The binder covers a largely helical surface of citrate lyase holo-[acyl-carrier protein] synthase from Prevotella, where charged and hydrophobic side chains lie close together, bordered by loops.

Target sequence: MVTLNELLASRDARHAMQQQLLADHSGKTLVCLTVVVPGSVKRNRQSLVVAHAAVDAMRDAFNPEEGCLIERDLQTGYEAYLITPMPLLDAKLTATRIEDTHPLGRLFDIDIIDENGVPVSRDRVGGQPRRCLVCDHEARFCMRKRWHTQDEIWAKINQMVADYEQDHP

Starting nanobody (VHH): EVQLVESGGGLVQAGGSLRLSCAASGSISDFIVMRWYRQAPGKQRELVASITFLGYTNYVDSVKGRFTISRDNAENTLYLQMNSLKPEDTAVYYCWDRELGPGYPSYWGQGTQVTVSS

Predicted starting complex, target first:
Amino acid sequence: MVTLNELLASRDARHAMQQQLLADHSGKTLVCLTVVVPGSVKRNRQSLVVAHAAVDAMRDAFNPEEGCLIERDLQTGYEAYLITPMPLLDAKLTATRIEDTHPLGRLFDIDIIDENGVPVSRDRVGGQPRRCLVCDHEARFCMRKRWHTQDEIWAKINQMVADYEQDHP
Amino acid sequence: EVQLVESGGGLVQAGGSLRLSCAASGSISDFIVMRWYRQAPGKQRELVASITFLGYTNYVDSVKGRFTISRDNAENTLYLQMNSLKPEDTAVYYCWDRELGPGYPSYWGQGTQVTVSS
């Protein structure tokens, strides 16, 4: 179980890491991964399967040079940071395609960070809003309205991971 | 499920050229990255070249400037143009997509043999 204070500290640390990487890699694009899971359990077997699948997909699509992919396996959630020479909007197109087509992609949160430290929105590349794991509504509405319990969301995540592992033993 | 079938290999003298094709049975427009691999006798399969759906390419150092990967989404085909061939390019060549995942070679069919004579 992860406390609120630990989660807030992890957000500050991620922001600091993003700012450092942007400063160290001027003219390149920053790609950041977190895993979408509900509640205070941010690290378990299923979330690690999701994180490793996401990192594999990112490594394949962006082909980072040695030392340009940083992974952190934290109790507050898996984090990955990738530096690419790919232009900002092409990187966003690539990230969105991963999220939309990978069997676990709805559980990936792959942010493209611009030179001002701001995540690029999906609408800048013609992308549609992310959908809820459980129903057809936009994910942000389901989360704001709390239409699904954490148990319902975890049941869906567990099914997606089981299906993925059957196809990728 | 998309099937990938390699062709275009053969015997060629050093300095010659070949063009390999990889025909897909379905649409390749959803594939984020497609690749050519090769395996020489007694060696591990190695990546040769890759191309993303946006056209970004990558090559192993030993083939840079000699090989060109390309894709034709309308024809559902991946190509590898091989110029200035060397005897060390002799191998079975395989195409592959990300959907199958690394280390899951159930799609690794017969490939297409390239033999470069000195």
């Amino acid at each position: 179980m992860v406390t609120l204070n630990e989660l807030l500290a992890s957000r500050d640390a991620r922001h600091a890491m993003q700012q450092q990487l942007l400063a160290d890699h001027s003219g390149k694009t920053l790609v950041c991964l977190t895993v979408v899971v509900p509640g205070s359990v941010k690290r378990n077997r299923q979330s690690l399967v999701v994180a490793h699948a996401a990192v594999d997909a990112m490594r394949d699509a962006f082909n980072p040079e040695e030392g340009c992919l940083i992974e952190r396996d934290l109790q507050t959630g898996y984090e990955a940071y990738l530096i690419t020479p790919m232009p900002l909007l092409d990187a966003k197109l690539t990230a969105t395609r991963i999220e939309d087509t990978h069997p676990l992609g709805r559980l990936f949160d792959i942010d493209i960070i611009d030179e001002n430290g701001v995540p690029v929105s999906r609408d800048r590349v013609g992308g549609q809003p992310r959908r809820c794991l459980v129903c057809d509504h936009e994910a942000r509405f389901c989360m704001r309205k709390r239409w699904h319990t954490q148990d319902e969301i975890w049941a869906k995540i567990n099914q997606m991971v089981a299906d993925y592992e059957q196809d990728h033993p | 499920e998309v099937q990938l079938v390699e062709s275009g290999g053969g015997l060629v003298q050093a300095g010659g050229s070949l063009r390999l094709s990889c025909a897909a049975s379905g649409s390749i427009s959803d594939f984020i990255v497609m690749r050519w691999y090769r395996q020489a006798p007694g060696k591990q399969r190695e990546l040769v070249a890759s191309i993303t759906f946006l056209g970004y390419t990558n090559y192993v150092d030993s083939v840079k400037g000699r090989f060109t990967i390309s894709r034709d989404n309308a024809e559902n085909t991946l190509y590898l143009q091989m110029n200035s061939l060397k005897p060390e390019d002799t191998a079975v060549y395989y195409c592959w997509d990300r959907e199958l995942g690394p280390g899951y070679p159930s799609y690794w069919g017969q490939g297409t043999q390239v033999t470069v004579s000195s």

Numbering is sequential along each chain, not by an antibody scheme. All structures and outcomes are computed, with no experimental confirmation. Each variant is built on and compared with the reference, the best design so far.

## Variant 1: positions 53 and 56

F to D at position 53 with Y to V at position 56, both in CDR2, is predicted to be very harmful. In the reference, F53 rests on target T94 and R97, while Y56 covers target M86 and P87 and hydrogen-bonds to D90. The variant cannot be placed reliably, and neither mutation can be blamed alone.

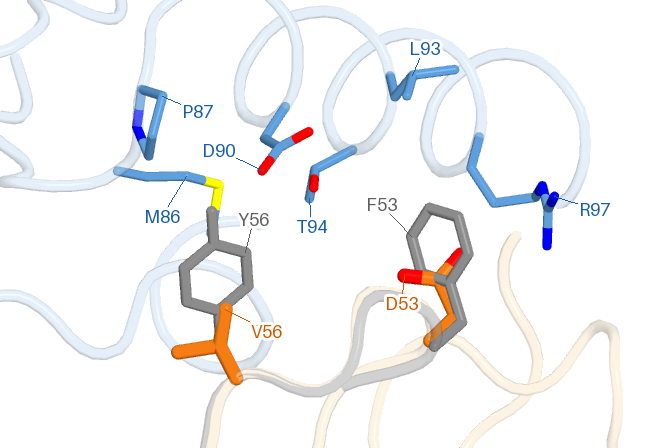
F to D at position 53 and Y to V at position 56, overlaid on the reference pose near target M86, P87, D90, T94 and R97, with old side chains gray, new ones orange and target residues blue. Only one of the repeated predictions is pictured each time, with dashes for its possible hydrogen bonds; the text goes by what most predictions agree on, which may be fewer bonds.

## Variant 2: position 33

V to Y at position 33, in CDR1, is predicted to be very harmful. The small valine sits against target D60, where a bulky ring may not fit, although the variant's pose is too uncertain to tell.

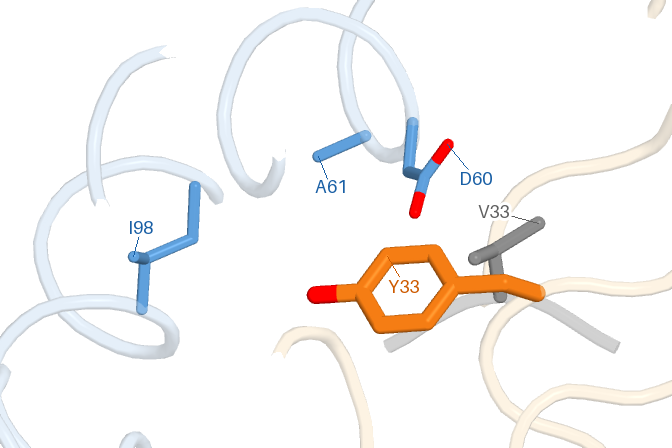
V to Y at position 33, near target D60, A61 and I98.

## Variant 3: position 56

For Y to R at position 56, the prediction is harmful. No dependable pose emerges. Arginine could in principle pair with target D90, but may be a poor substitute for a ring against target M86 and P87.

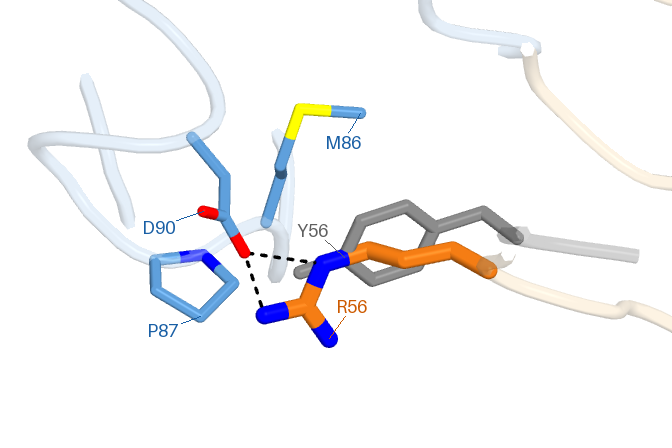
Y to R at position 56, near target M86, P87 and D90.

## Variant 4: position 105

P to H at position 105, in CDR3, is predicted to be very helpful. Proline has no stable contact, whereas histidine lies against target D167 and hydrogen-bonds to it. This apparently outweighs a lost backbone hydrogen bond from binder S29 to target R97. The variant becomes the reference.

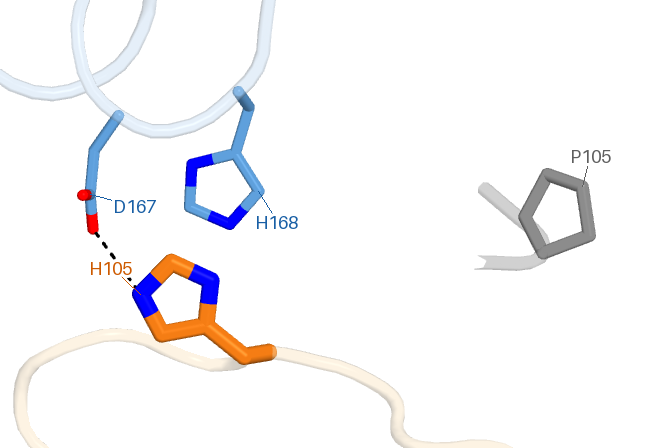
P to H at position 105, near target D167 and H168, with the old binder overlaid on the new pose.

## Variant 5: position 54

L to G at position 54, in CDR2, is predicted to be harmful. Leucine fits against target D90 and L93, which glycine hardly reaches. Binder R35 also loses its salt bridge to target D60, so the cost may extend beyond local packing.

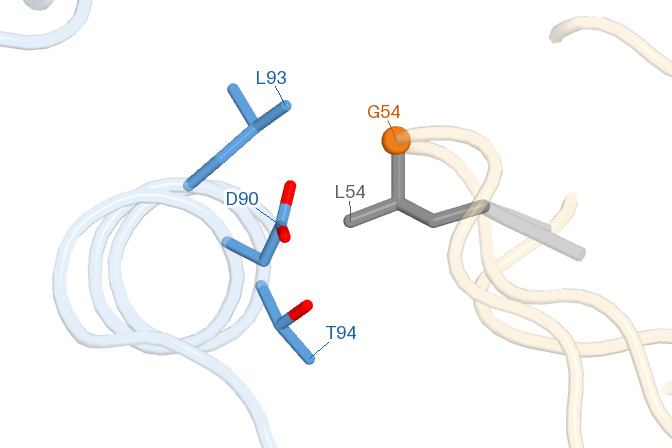
L to G at position 54, near target D90, L93 and T94.

## Variant 6: position 35

Changing R to Y at position 35, in CDR1, has a harmful predicted effect. Neutral tyrosine only grazes target D60 and cannot replace arginine's salt bridge. The pose shifts, and binder H105 loses its hydrogen bond to target D167.

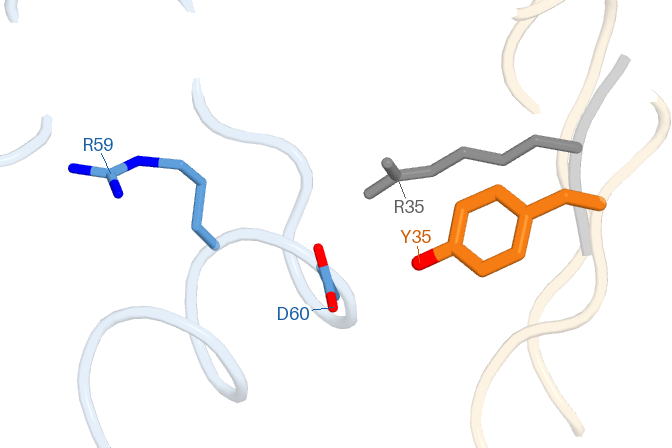
R to Y at position 35, near target R59 and D60.

## Variant 7: positions 33 and 100

V to T at position 33 with L to G at position 100, in CDR3, is predicted to be harmless but brings no gain, so neither is kept. Threonine, close to valine in size, still meets target D60. Position 100 trades packing against target R97 for a backbone hydrogen bond to target T101.

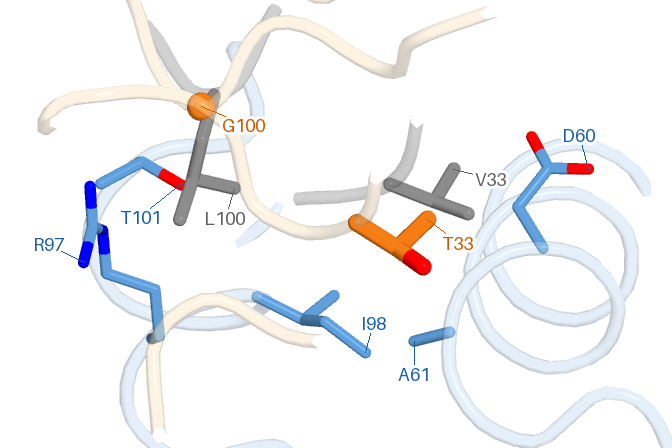
V to T at position 33 and L to G at position 100, near target D60, R97 and T101.

## Variant 8: positions 102 and 104

In CDR3, P to S at position 102 plus Y to L at position 104 is predicted to be very harmful. Serine loses proline's faint contacts. Y104 lies against target A57, H102 and P103, whereas leucine meets target H102, Y164 and H168. The hydrogen bond from binder H105 to target D167 also disappears. Losing the ring is a plausible cause, though this pair does not isolate it.

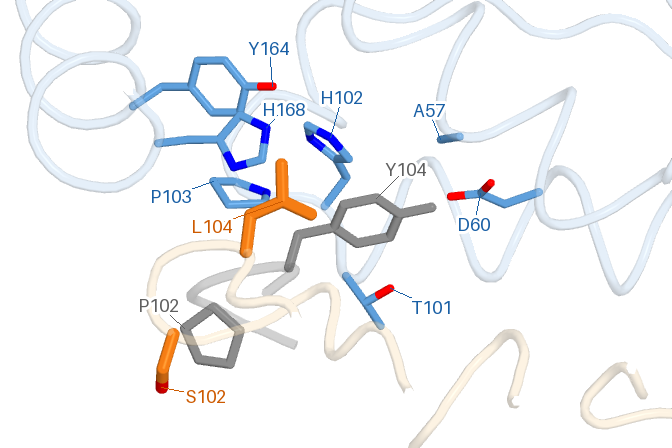
P to S at position 102 and Y to L at position 104, near target A57, H102, P103, Y164 and H168.

## Variant 9: positions 96 and 101

Together, W to R at position 96 and G to T at position 101, both in CDR3, are predicted to be harmful. Neither position has much target contact before or after. The pose shifts, however, and binder R98 loses its salt bridge to target D60, suggesting an indirect effect.

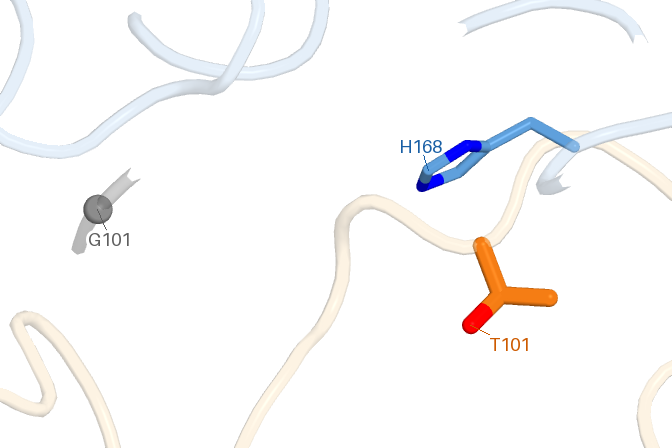
G to T at position 101, near target H168, with the old binder overlaid on the new pose.

## Variant 10: position 58

N to K at position 58, in CDR2, is predicted to be harmless. Both residues touch target N63. Lysine adds a hydrogen bond to the backbone of target P64 without evident benefit, and the reference stands.

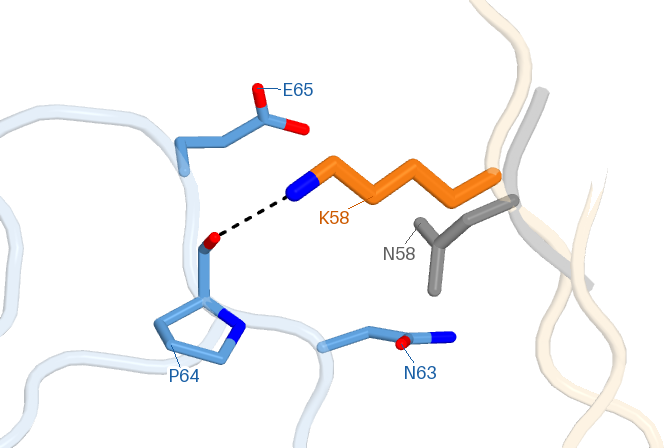
N to K at position 58, near target N63, P64 and E65.

## Variant 11: positions 53 and 105

F to N at position 53 with H to Y at position 105 comes out as harmless in the prediction, and is not carried forward. Asparagine only brushes target R97, where phenylalanine packs, and tyrosine lacks histidine's hydrogen bond to target D167. Binder L100 gains contact with target I98, but the contacts do not readily explain the tolerance.

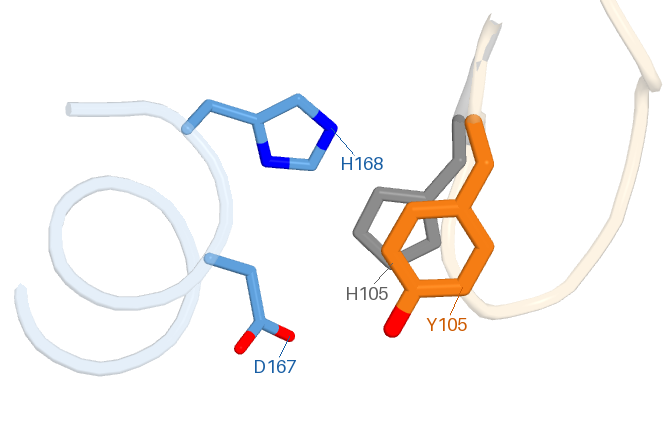
H to Y at position 105, near target D167 and H168.

## Variant 12: positions 33 and 105

Combining V to P at position 33 with H to R at position 105 is predicted to be very harmful. Their respective contacts with target D60 and D167 vanish, and binder F53 leaves target T94 and R97. Proline may distort CDR1, but either mutation could be responsible.

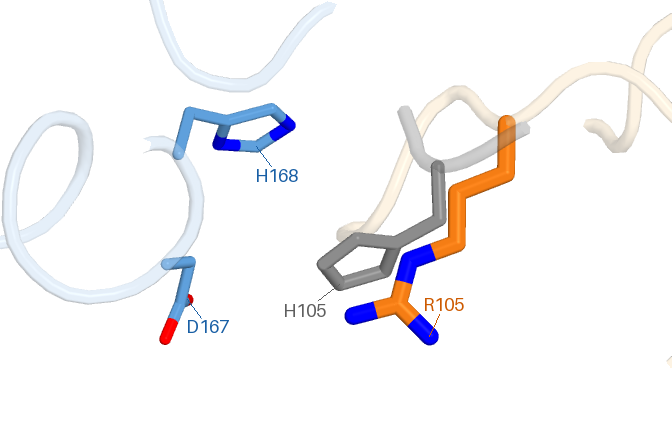
H to R at position 105, near target D167 and H168.

## Variant 13: position 105

H to D at position 105 is predicted to be harmful. Aspartate gives up the hydrogen bond and packing with target D167 and only skims target H168. Repulsion between the two carboxylates is a likely reason.

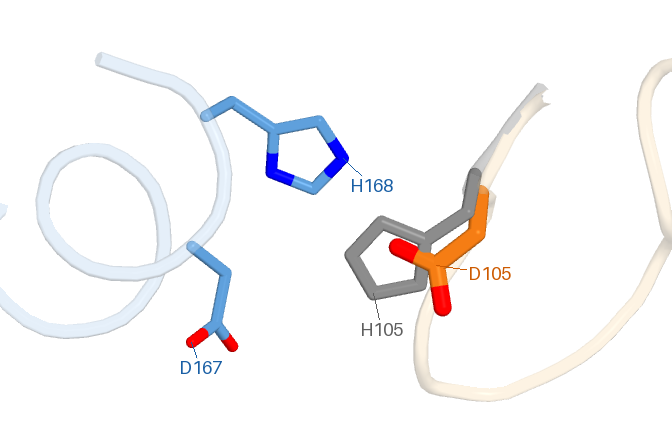
H to D at position 105, near target D167 and H168.

## Variant 14: position 54

L to F at position 54 is predicted to be harmless, leaving the reference unchanged. Both side chains cover target D90 and L93. Given the glycine result, this position seems to need hydrophobic bulk more than an exact shape.

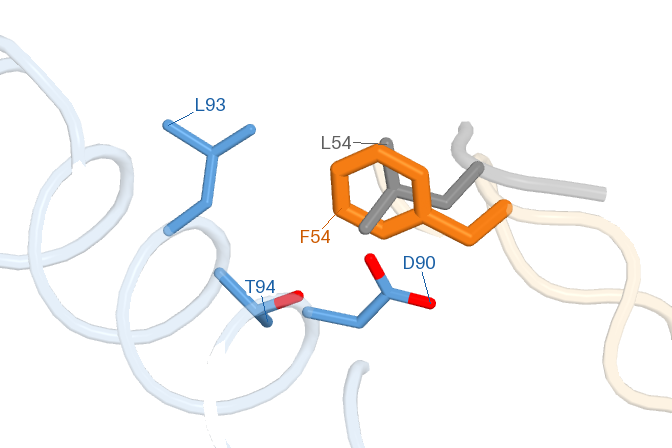
L to F at position 54, near target D90, L93 and T94.

## Variant 15: position 104

With Y to G at position 104, the predicted effect is very harmful. The backbone hydrogen bond to target H168 survives, but packing against target A57, H102 and P103 is gone, which points to the ring as the important part.

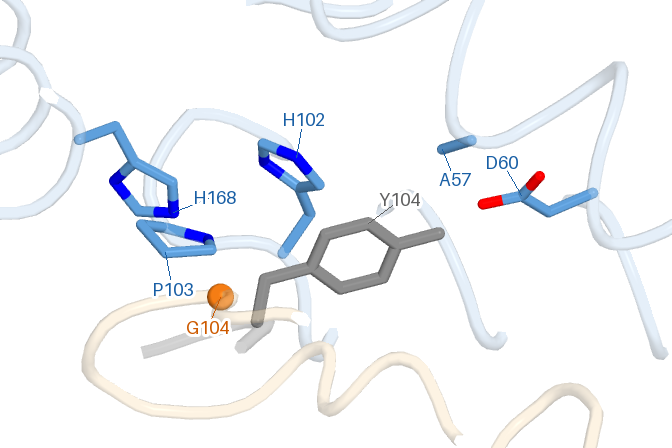
Y to G at position 104, near target A57, H102, P103 and H168.

## Variant 16: positions 100 and 101

L to G at position 100 with G to S at position 101 is predicted to be very helpful, and both are kept. Position 100 exchanges packing against target R97 for a glancing contact with target T101, while position 101 loses its faint contacts.

Elsewhere, binder F31 and I32 gain contacts with target R97, binder R35 swaps its salt bridge with target D60 for a hydrogen bond to that residue's backbone, and binder Y56 loses its hydrogen bond to target D90. The loops may settle more favorably, but these contacts do not clearly explain the gain. G100 brings no improvement when paired with T33 in variant 7, and neither mutation here is tested alone.

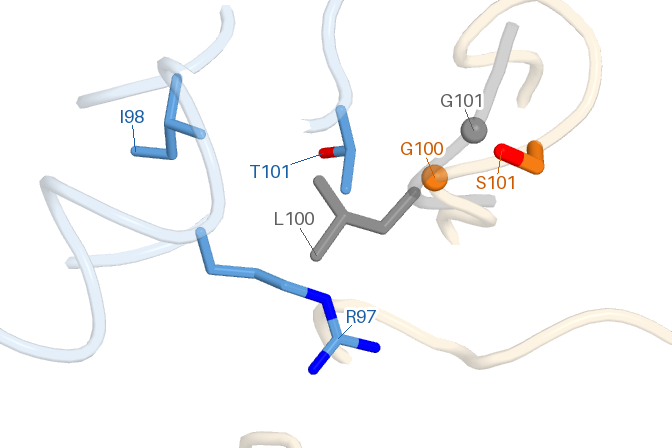
L to G at position 100 and G to S at position 101, near target R97, I98 and T101.

## The resulting design

Variant 16 is the best overall. It carries G100, S101 and H105 and is predicted to be far better than the start, with a confidently modelled interface.

Final sequence: EVQLVESGGGLVQAGGSLRLSCAASGSISDFIVMRWYRQAPGKQRELVASITFLGYTNYVDSVKGRFTISRDNAENTLYLQMNSLKPEDTAVYYCWDREGSPGYHSYWGQGTQVTVSS

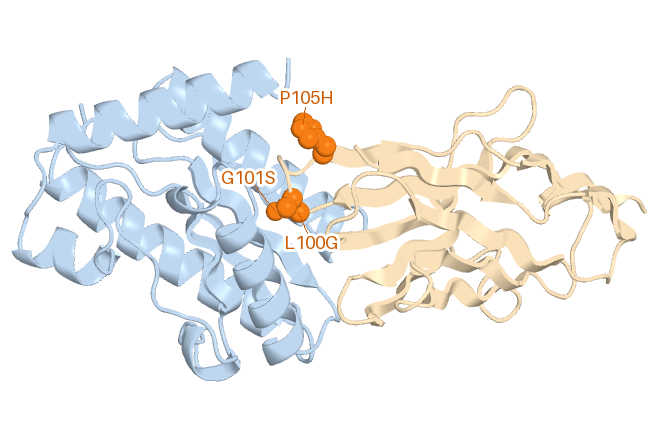
The final complex, with the target pale blue, the binder pale orange and side chains that differ from the start as orange spheres.

## What this target wants

The predictions favor tyrosine at binder position 104, against target A57, H102 and P103, and histidine at 105, hydrogen-bonded to target D167. Tyrosine at 105 is tolerated alongside asparagine at 53, so that bond may not be essential. In CDR2, they favor leucine or phenylalanine at 54 over target L93, and tyrosine at 56 over target M86 and P87. Around target D60, they favor a small branched residue at 33 and arginine at 35, with binder R98 supplying a salt bridge. Glycine at 100 and serine at 101 are favored as a pair.

They disfavor glycine at 54 or 104, tyrosine at 33 or 35, arginine at 56, and an acidic side chain at 105.